Designing a minibinder against HU-alpha

The histone-like bacterial DNA-binding protein HU-alpha poses a mixed chemical problem: its site combines oily side chains, which favor burial, with lysines and arginines, which need water or polar partners. Here a 70-residue minibinder has to accommodate both.

Target sequence: MTKADIVAKISEKLGLEKGDVQATVETFMEEVKNSLETGDNVYLRGFGSFIVKTRAEKTGRNISKNTTIKIPAHNIPAFKPAKVFVEGVKTNNEATTK

Starting binder: MKISNETAAKIMAAPVYATGLIAAEEYGLSEEQVEEAAKEFMKEYIKNGLDMEGFEKAQDAFWDKMDELS

Structure prediction before any mutation:
Amino acid sequence: MTKADIVAKISEKLGLEKGDVQATVETFMEEVKNSLETGDNVYLRGFGSFIVKTRAEKTGRNISKNTTIKIPAHNIPAFKPAKVFVEGVKTNNEATTK
Amino acid sequence: MKISNETAAKIMAAPVYATGLIAAEEYGLSEEQVEEAAKEFMKEYIKNGLDMEGFEKAQDAFWDKMDELS
């Protein structure tokens, strides 16, 4: 699903101009980015959280050179889904129908 | 209505892909490369199960791919 797909669906569902919907979606993503860059998580009840997570140091492999590389511990933006979101997707994805 | 495994994976991949886009400049990756990592997320999520544990494993695979591409 792309940003354009989401924008089109919202525009159709709410009867809003695509240009306004697109600007809103883009601004939302920008605000999430800015918040995480300043160390503030984004909590969206019922959907999930955008957080900063620390990935531990690890040894990677450069397949082209068949060498190992050391990837130091670093922070990444991560998403933590709300339990209701995961359960909702799981429940609607039961392929037990026939 | 039921949704397919692929649709469920796309739904859950969207916020993870967004986290990749946030980090893309720092990783030196294009949007297309972040999308490659999102495809890895979807494969692993379907493989490991469409629950919280599977999500965490798939997100780890996403970031492993991000590191591999950088």
């Amino acid at each position: 699903m792309t940003k354009a797909d989401i924008v089109a669906k919202i525009s159709e569902k709410l009867g809003l101009e695509k240009g306004d919907v697109q600007a809103t979606v883009e601004t939302f993503m920008e605000e999430v980015k800015n918040s995480l860059e300043t160390g503030d998580n984004v909590y969206l009840r019922g959907f999930g959280s955008f957080i900063v997570k620390t990935r531990a140091e690890k040894t990677g492999r450069n397949i082209s050179k068949n060498t190992t590389i050391k990837i130091p511990a670093h922070n990444i933006p991560a998403f933590k889904p709300a339990k209701v979101f995961v359960e909702g997707v799981k429940t609607n994805n039961e392929a037990t129908t026939k | 209505m039921k949704i397919s495994n692929e649709t469920a994976a796309k739904i859950m991949a969207a916020p993870v892909y967004a986290t990749g886009l946030i980090a893309a400049e720092e990783y030196g990756l294009s949007e297309e490369q972040v999308e490659e990592a999102a495809k890895e997320f979807m494969k692993e999520y379907i493989k490991n199960g469409l629950d919280m544990e599977g999500f965490e494993k798939a997100q780890d695979a996403f970031w492993d791919k991000m590191d591999e591409l950088s």

All structures and binding changes below are computed predictions, not experimental observations. Each trial changes the running best, which is initially the starting binder.

Trial 1. Does K2H+A14M weaken or strengthen association with the target?

Prediction: Strengthens it. The binder's loop residue 2 moves from target Glu94 to Ala95. In helix 1, Ala14 has no steady partner, whereas Met14 reaches target Met1 and Ile6. Either change could be responsible, and both carry forward.

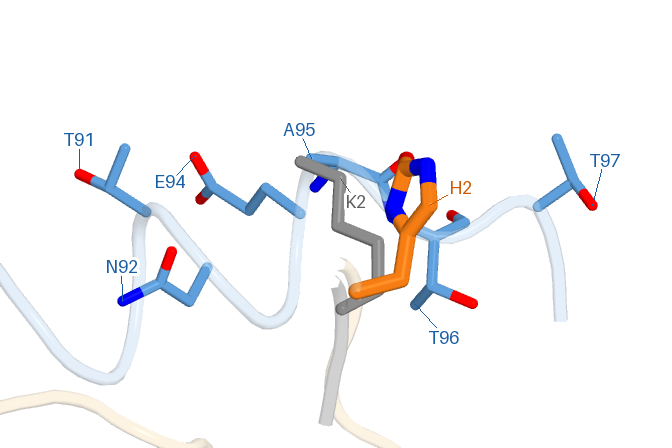
K2H near target Glu94 and Ala95, with the old side chain gray, the new one orange and target residues blue. These views use one predicted model apiece and draw its polar contacts as dashes; some don't hold up in repeat predictions, and the text doesn't count them.

Trial 2. How does binding shift, if at all, with N5H+W63L?

Prediction: It shifts downward. His5 in helix 1 keeps the hydrogen bond to target Asn93. In helix 3, Trp63 covers target Arg55, Ile76 and Pro77, but the smaller leucine misses Pro77. Lost coverage is a plausible cause, though not isolated. Neither change is kept.

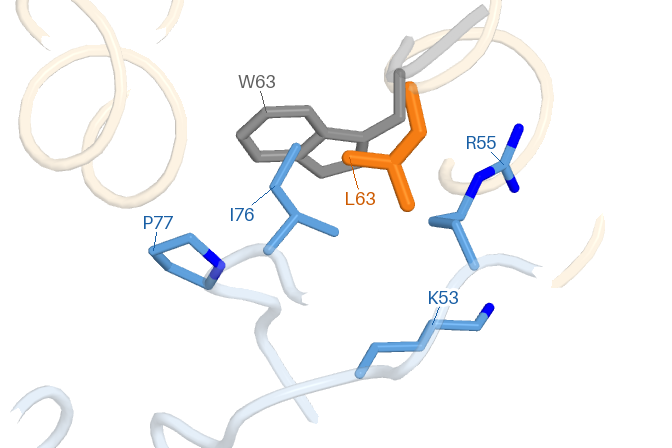
W63L beside target Arg55, Ile76 and Pro77.

Trial 3. Does A23V improve, impair or maintain binding?

Prediction: Likely maintains. Either side chain in helix 1 touches target Pro77. With valine, the binder's Ile22 loses its own contact with that proline, so the added bulk may merely redistribute packing. Ala23 stays.

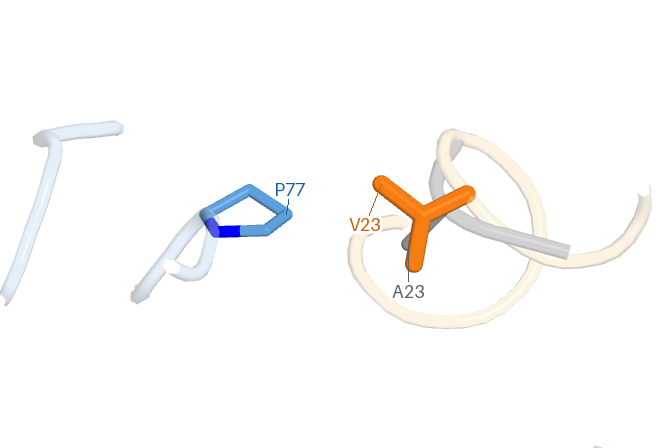
A23V beside target Pro77.

Trial 4. If we make L50I+D67E, do we lose affinity?

Prediction: No, we gain it. Loop residue 50 keeps target Asn93 and adds Val89. In helix 3, Glu67 retains aspartate's salt bridges to target Arg55 and Lys58 and, being one carbon longer, also hydrogen-bonds to His74. Better packing and longer reach may both help, and the pair joins the running best.

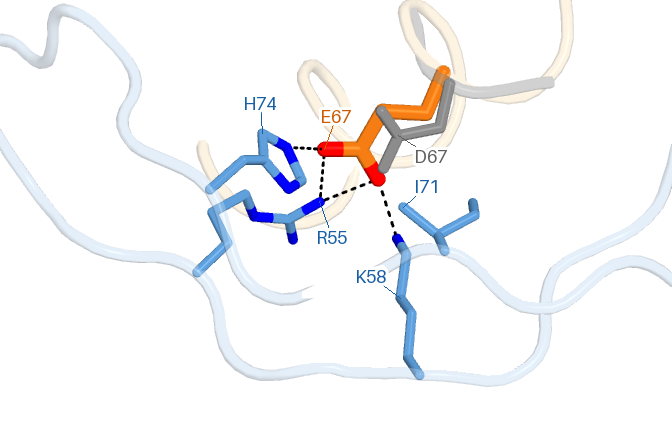
D67E among target Arg55, Lys58, Ile71 and His74.

Trial 5. Does E31D+E67A weaken or strengthen the association?

Prediction: Weakens it greatly. Asp31 in helix 2 preserves the salt bridge to target Lys3. Ala67, however, gives up target Arg55, Lys58 and His74 and only grazes Ile71. Removing an acid from this basic patch is the likelier cause. Both changes are dropped.

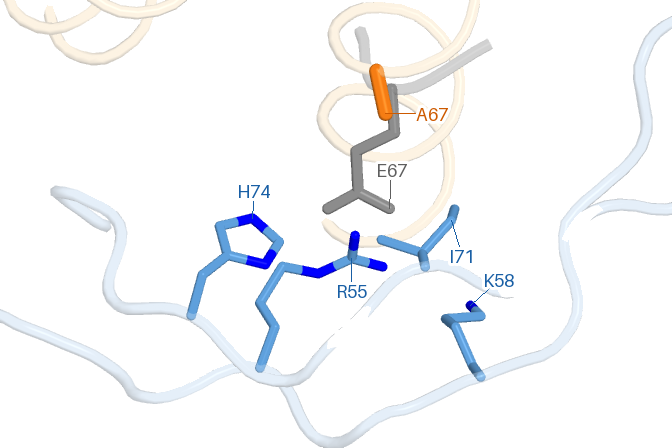
E67A among target Arg55, Lys58, Ile71 and His74.

Trial 6. How does binding shift, if at all, with M12W?

Prediction: It shifts sharply downward. Met12 in helix 1 nestles against target Pro81, Phe85 and Val89. Tryptophan adds Phe79 and Val86 but leaves Val89, and the binder's Ile3 loses its backbone hydrogen bonds to target Asn92 and Asn93. The rigid ring seems to dislodge the binder's N-terminal segment. Met12 stays.

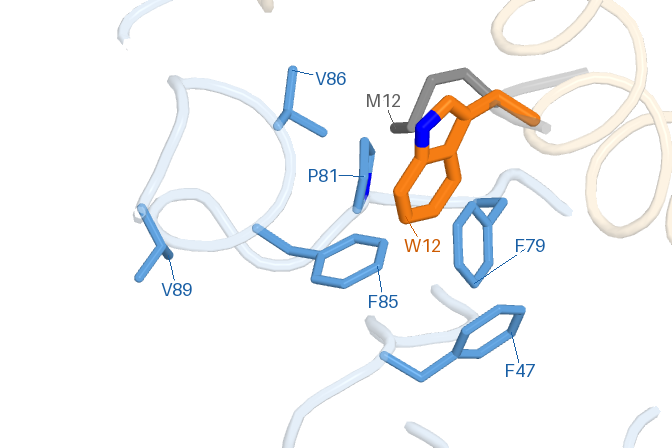
M12W among target Phe79, Pro81, Phe85, Val86 and Val89.

Trial 7. Does A8T+T19D improve, impair or maintain binding?

Prediction: Likely impairs it severely. Both positions lie in helix 1, where Ala8 skims target Val89 and Asn93, and Thr19 rests on target Phe50, Pro77 and Ala78. The variant cannot be placed reliably, so its contacts are unknown. Burying aspartate's charge among nonpolar groups is a reasonable suspicion. Neither change is kept.

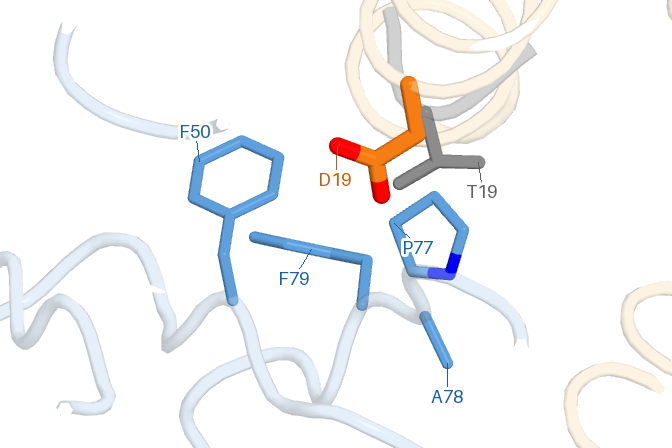
T19D laid onto the earlier design's pose, near target Phe50, Pro77 and Ala78.

Trial 8. If we make M12Y, do we lose affinity?

Prediction: Yes, it falls steeply. Tyrosine hydrogen-bonds to the backbone of target Phe85 and Val86 but loses methionine's contact with Pro81. The binder's Ile3 and Ile50 both part from target Val89. As with tryptophan, an aromatic ring appears to disturb its neighbors, so Met12 remains.

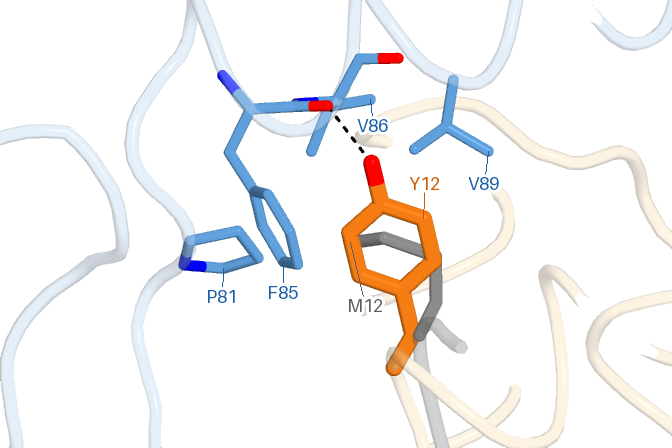
M12Y among target Pro81, Phe85, Val86 and Val89.

Trial 9. Does Y17L weaken or strengthen the association?

Prediction: Strengthens it. Tyr17 in helix 1 touches target Thr2 and hydrogen-bonds to the Lys3 backbone. Leucine trades that bond for packing against target Met1, while the binder's Lys10 also reaches Met1 and its Pro15 gains target Phe50. A closer nonpolar fit apparently outweighs the bond. Leu17 carries forward.

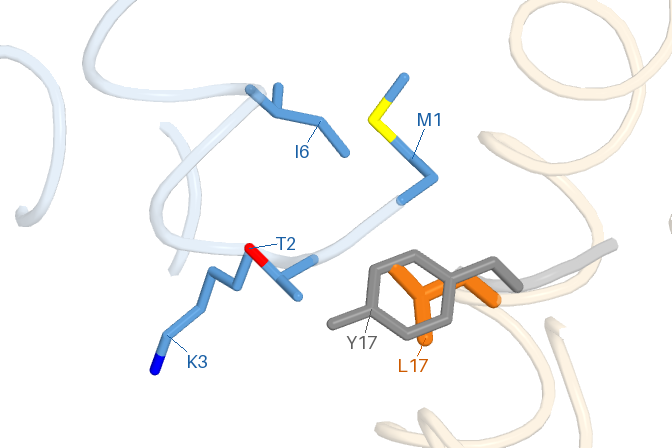
Y17L beside target Met1, Thr2 and Lys3.

Trial 10. How does binding shift, if at all, with A18M+E26D?

Prediction: It hardly shifts. In helix 1, Ala18 touches target Met29, and methionine extends to Phe28 and Phe50 as well. Glu26 has no steady partner, and Asp26 only brushes target Lys33. The contacts do not explain why the extra packing brings no gain. The running best stands.

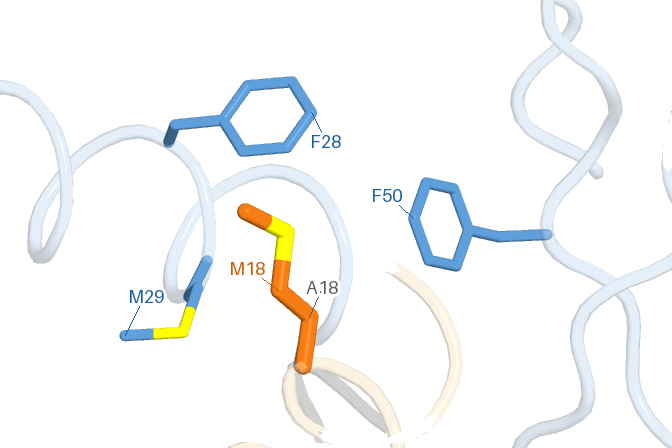
A18M among target Phe28, Met29 and Phe50.

Trial 11. Does L17Y+M42E improve, impair or maintain binding?

Prediction: Likely impairs. Tyr17 regains its bond to the target Lys3 backbone, but both it and the binder's Lys10 lose target Met1. In helix 2, Glu42 gives up methionine's faint touch on Met1. Undoing trial 9 could suffice to explain the loss, though Glu42 may contribute. Both are dropped.

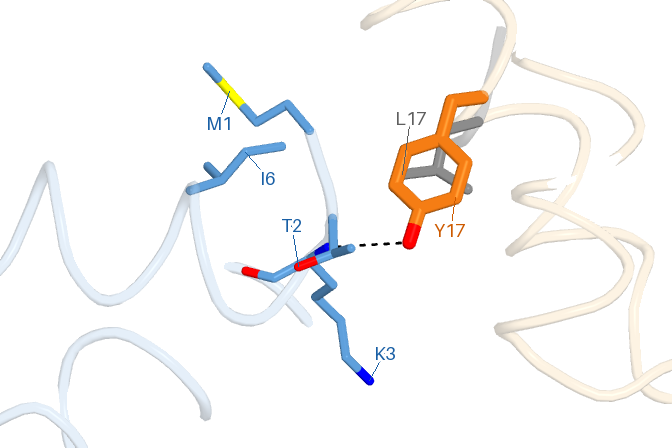
L17Y beside target Met1, Thr2 and Lys3.

Trial 12. If we make E26D alone, do we lose affinity?

Prediction: No, affinity is about the same. Position 26 goes from no lasting contact to a glancing one with target Lys33, so it seems too peripheral for the acid's length to matter. This also suggests that A18M is roughly neutral in trial 10. Glu26 stays.

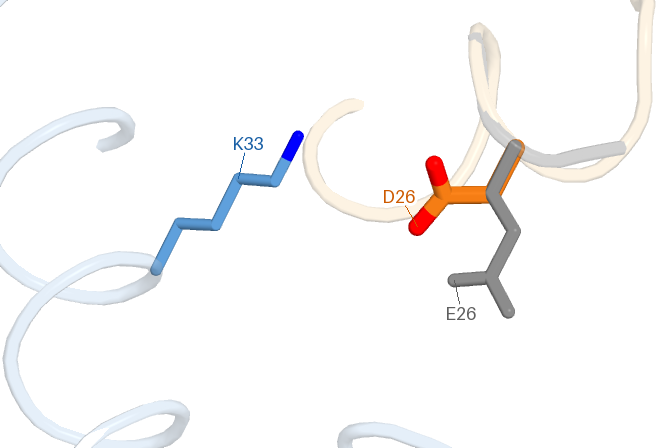
E26D near target Lys33.

Trial 13. Does N5A+A18M weaken or strengthen the association?

Prediction: Weakens it. Met18 again adds target Phe28 and Phe50. Ala5 cannot make asparagine's hydrogen bond to target Asn93, and the binder's His2 loses its bond to that residue's backbone. Since A18M looks neutral earlier, suspicion falls on N5A. Neither is kept.

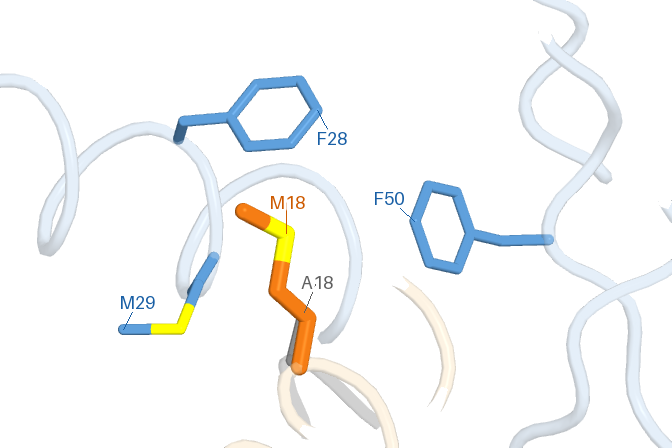
A18M beside target Phe28, Met29 and Phe50.

Trial 14. How does binding shift, if at all, with Q59L?

Prediction: It stays about level. Gln59 in helix 3 lies against target Ala78 and hydrogen-bonds to the Phe79 backbone, whereas leucine scarcely reaches Phe79. Gains elsewhere, including a salt bridge from binder Glu25 to target Lys33, may compensate. Gln59 stays.

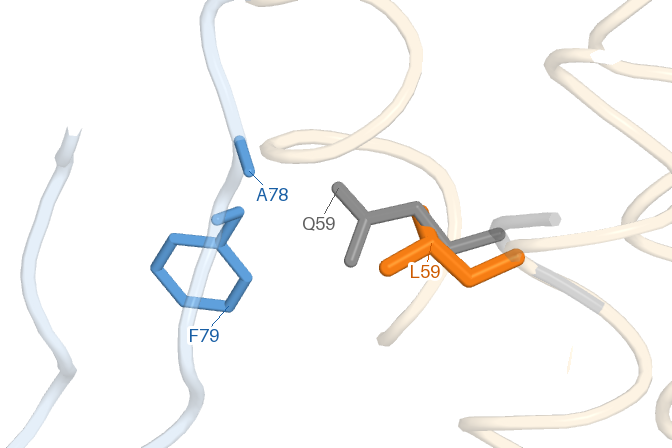
Q59L beside target Ala78 and Phe79.

Trial 15. Does N5A+L17Y improve, impair or maintain binding?

Prediction: Likely impairs. Ala5 forfeits the hydrogen bond to target Asn93, and Tyr17 exchanges packing on target Met1 for the Lys3 backbone bond. Both echo earlier losses, although their shares cannot be separated. The running best is unchanged.

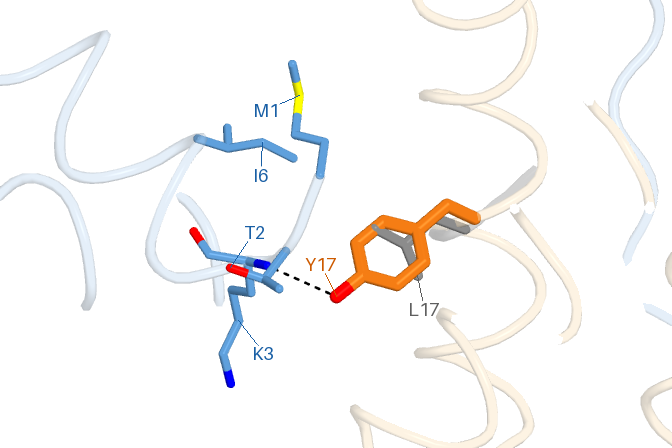
L17Y near target Met1, Thr2, Lys3 and Ile6.

Trial 16. If we make M14A, do we lose affinity?

Prediction: No, affinity is essentially kept. Alanine retains only a trace of methionine's packing against target Met1 and Ile6, so that packing seems dispensable here. This hints that His2 matters in trial 1, but the surrounding binder has since changed. Met14 stays.

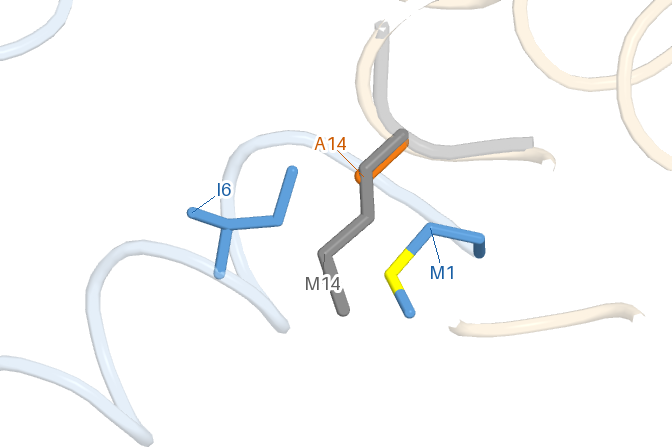
M14A beside target Met1 and Ile6.

Trial 17. Does Q59Y+W63K weaken or strengthen the association?

Prediction: Weakens it greatly. Tyr59 preserves glutamine's contacts with target Ala78 and Phe79. Lys63 loses tryptophan's hold on target Arg55 and Pro77, hardly meets Ile76, and brings positive charge to a basic region. Together with trial 2, this points to position 63, though neither trial isolates it. Both changes are dropped.

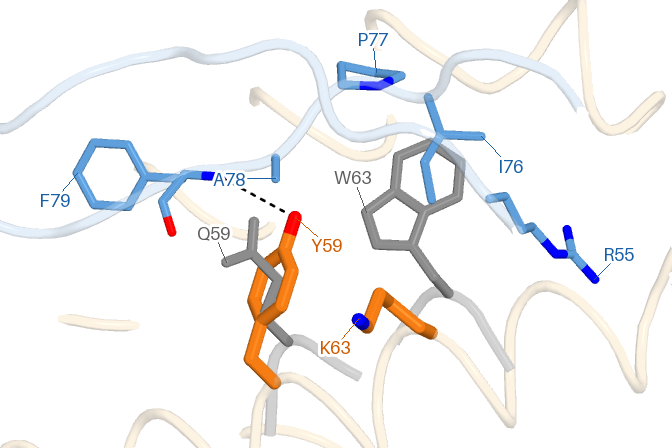
Q59Y+W63K near target Arg55, Ile76, Pro77, Ala78 and Phe79.

The overall best comes from trial 9 and carries K2H+A14M+Y17L+L50I+D67E. It is predicted to bind far better than the starting design, with a confidently modelled interface.

Final binder: MHISNETAAKIMAMPVLATGLIAAEEYGLSEEQVEEAAKEFMKEYIKNGIDMEGFEKAQDAFWDKMEELS

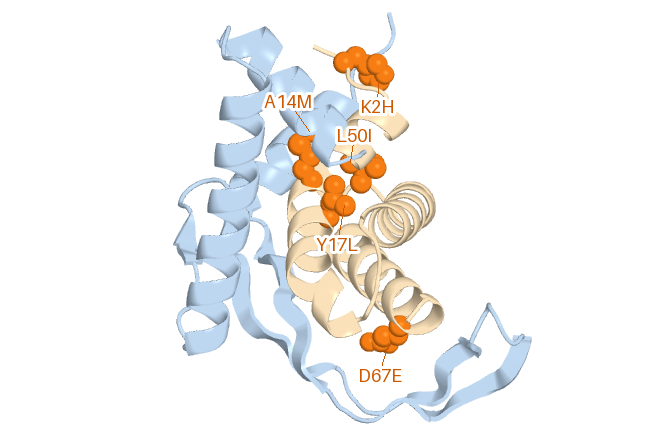
The final complex, with the target pale blue, the binder pale orange and side chains that differ from the start as orange spheres.

The predictions favor a largely nonpolar, closely fitted face on helix 1: flexible Met12 against target Pro81, Phe85 and Val89, leucine at 17 against target Met1, and probably an uncharged residue such as Thr19 beside target Phe50. Nearby, the binder's Ile3 backbone and Asn5 side chain supply hydrogen bonds around target Asn92 and Asn93, while its Ile50 covers target Val89.

On helix 3, they favor a broad aromatic at 63 over target Arg55, Ile76 and Pro77, and acids, notably Glu67, facing target Arg55 and Lys58. Binder positions 14, 18, 23, 26 and 59 appear more tolerant. The choices to avoid are bulky aromatics at 12 and tyrosine at 17 and, judging from paired changes, aspartate at 19, alanine at 5 or 67, and leucine or lysine at 63.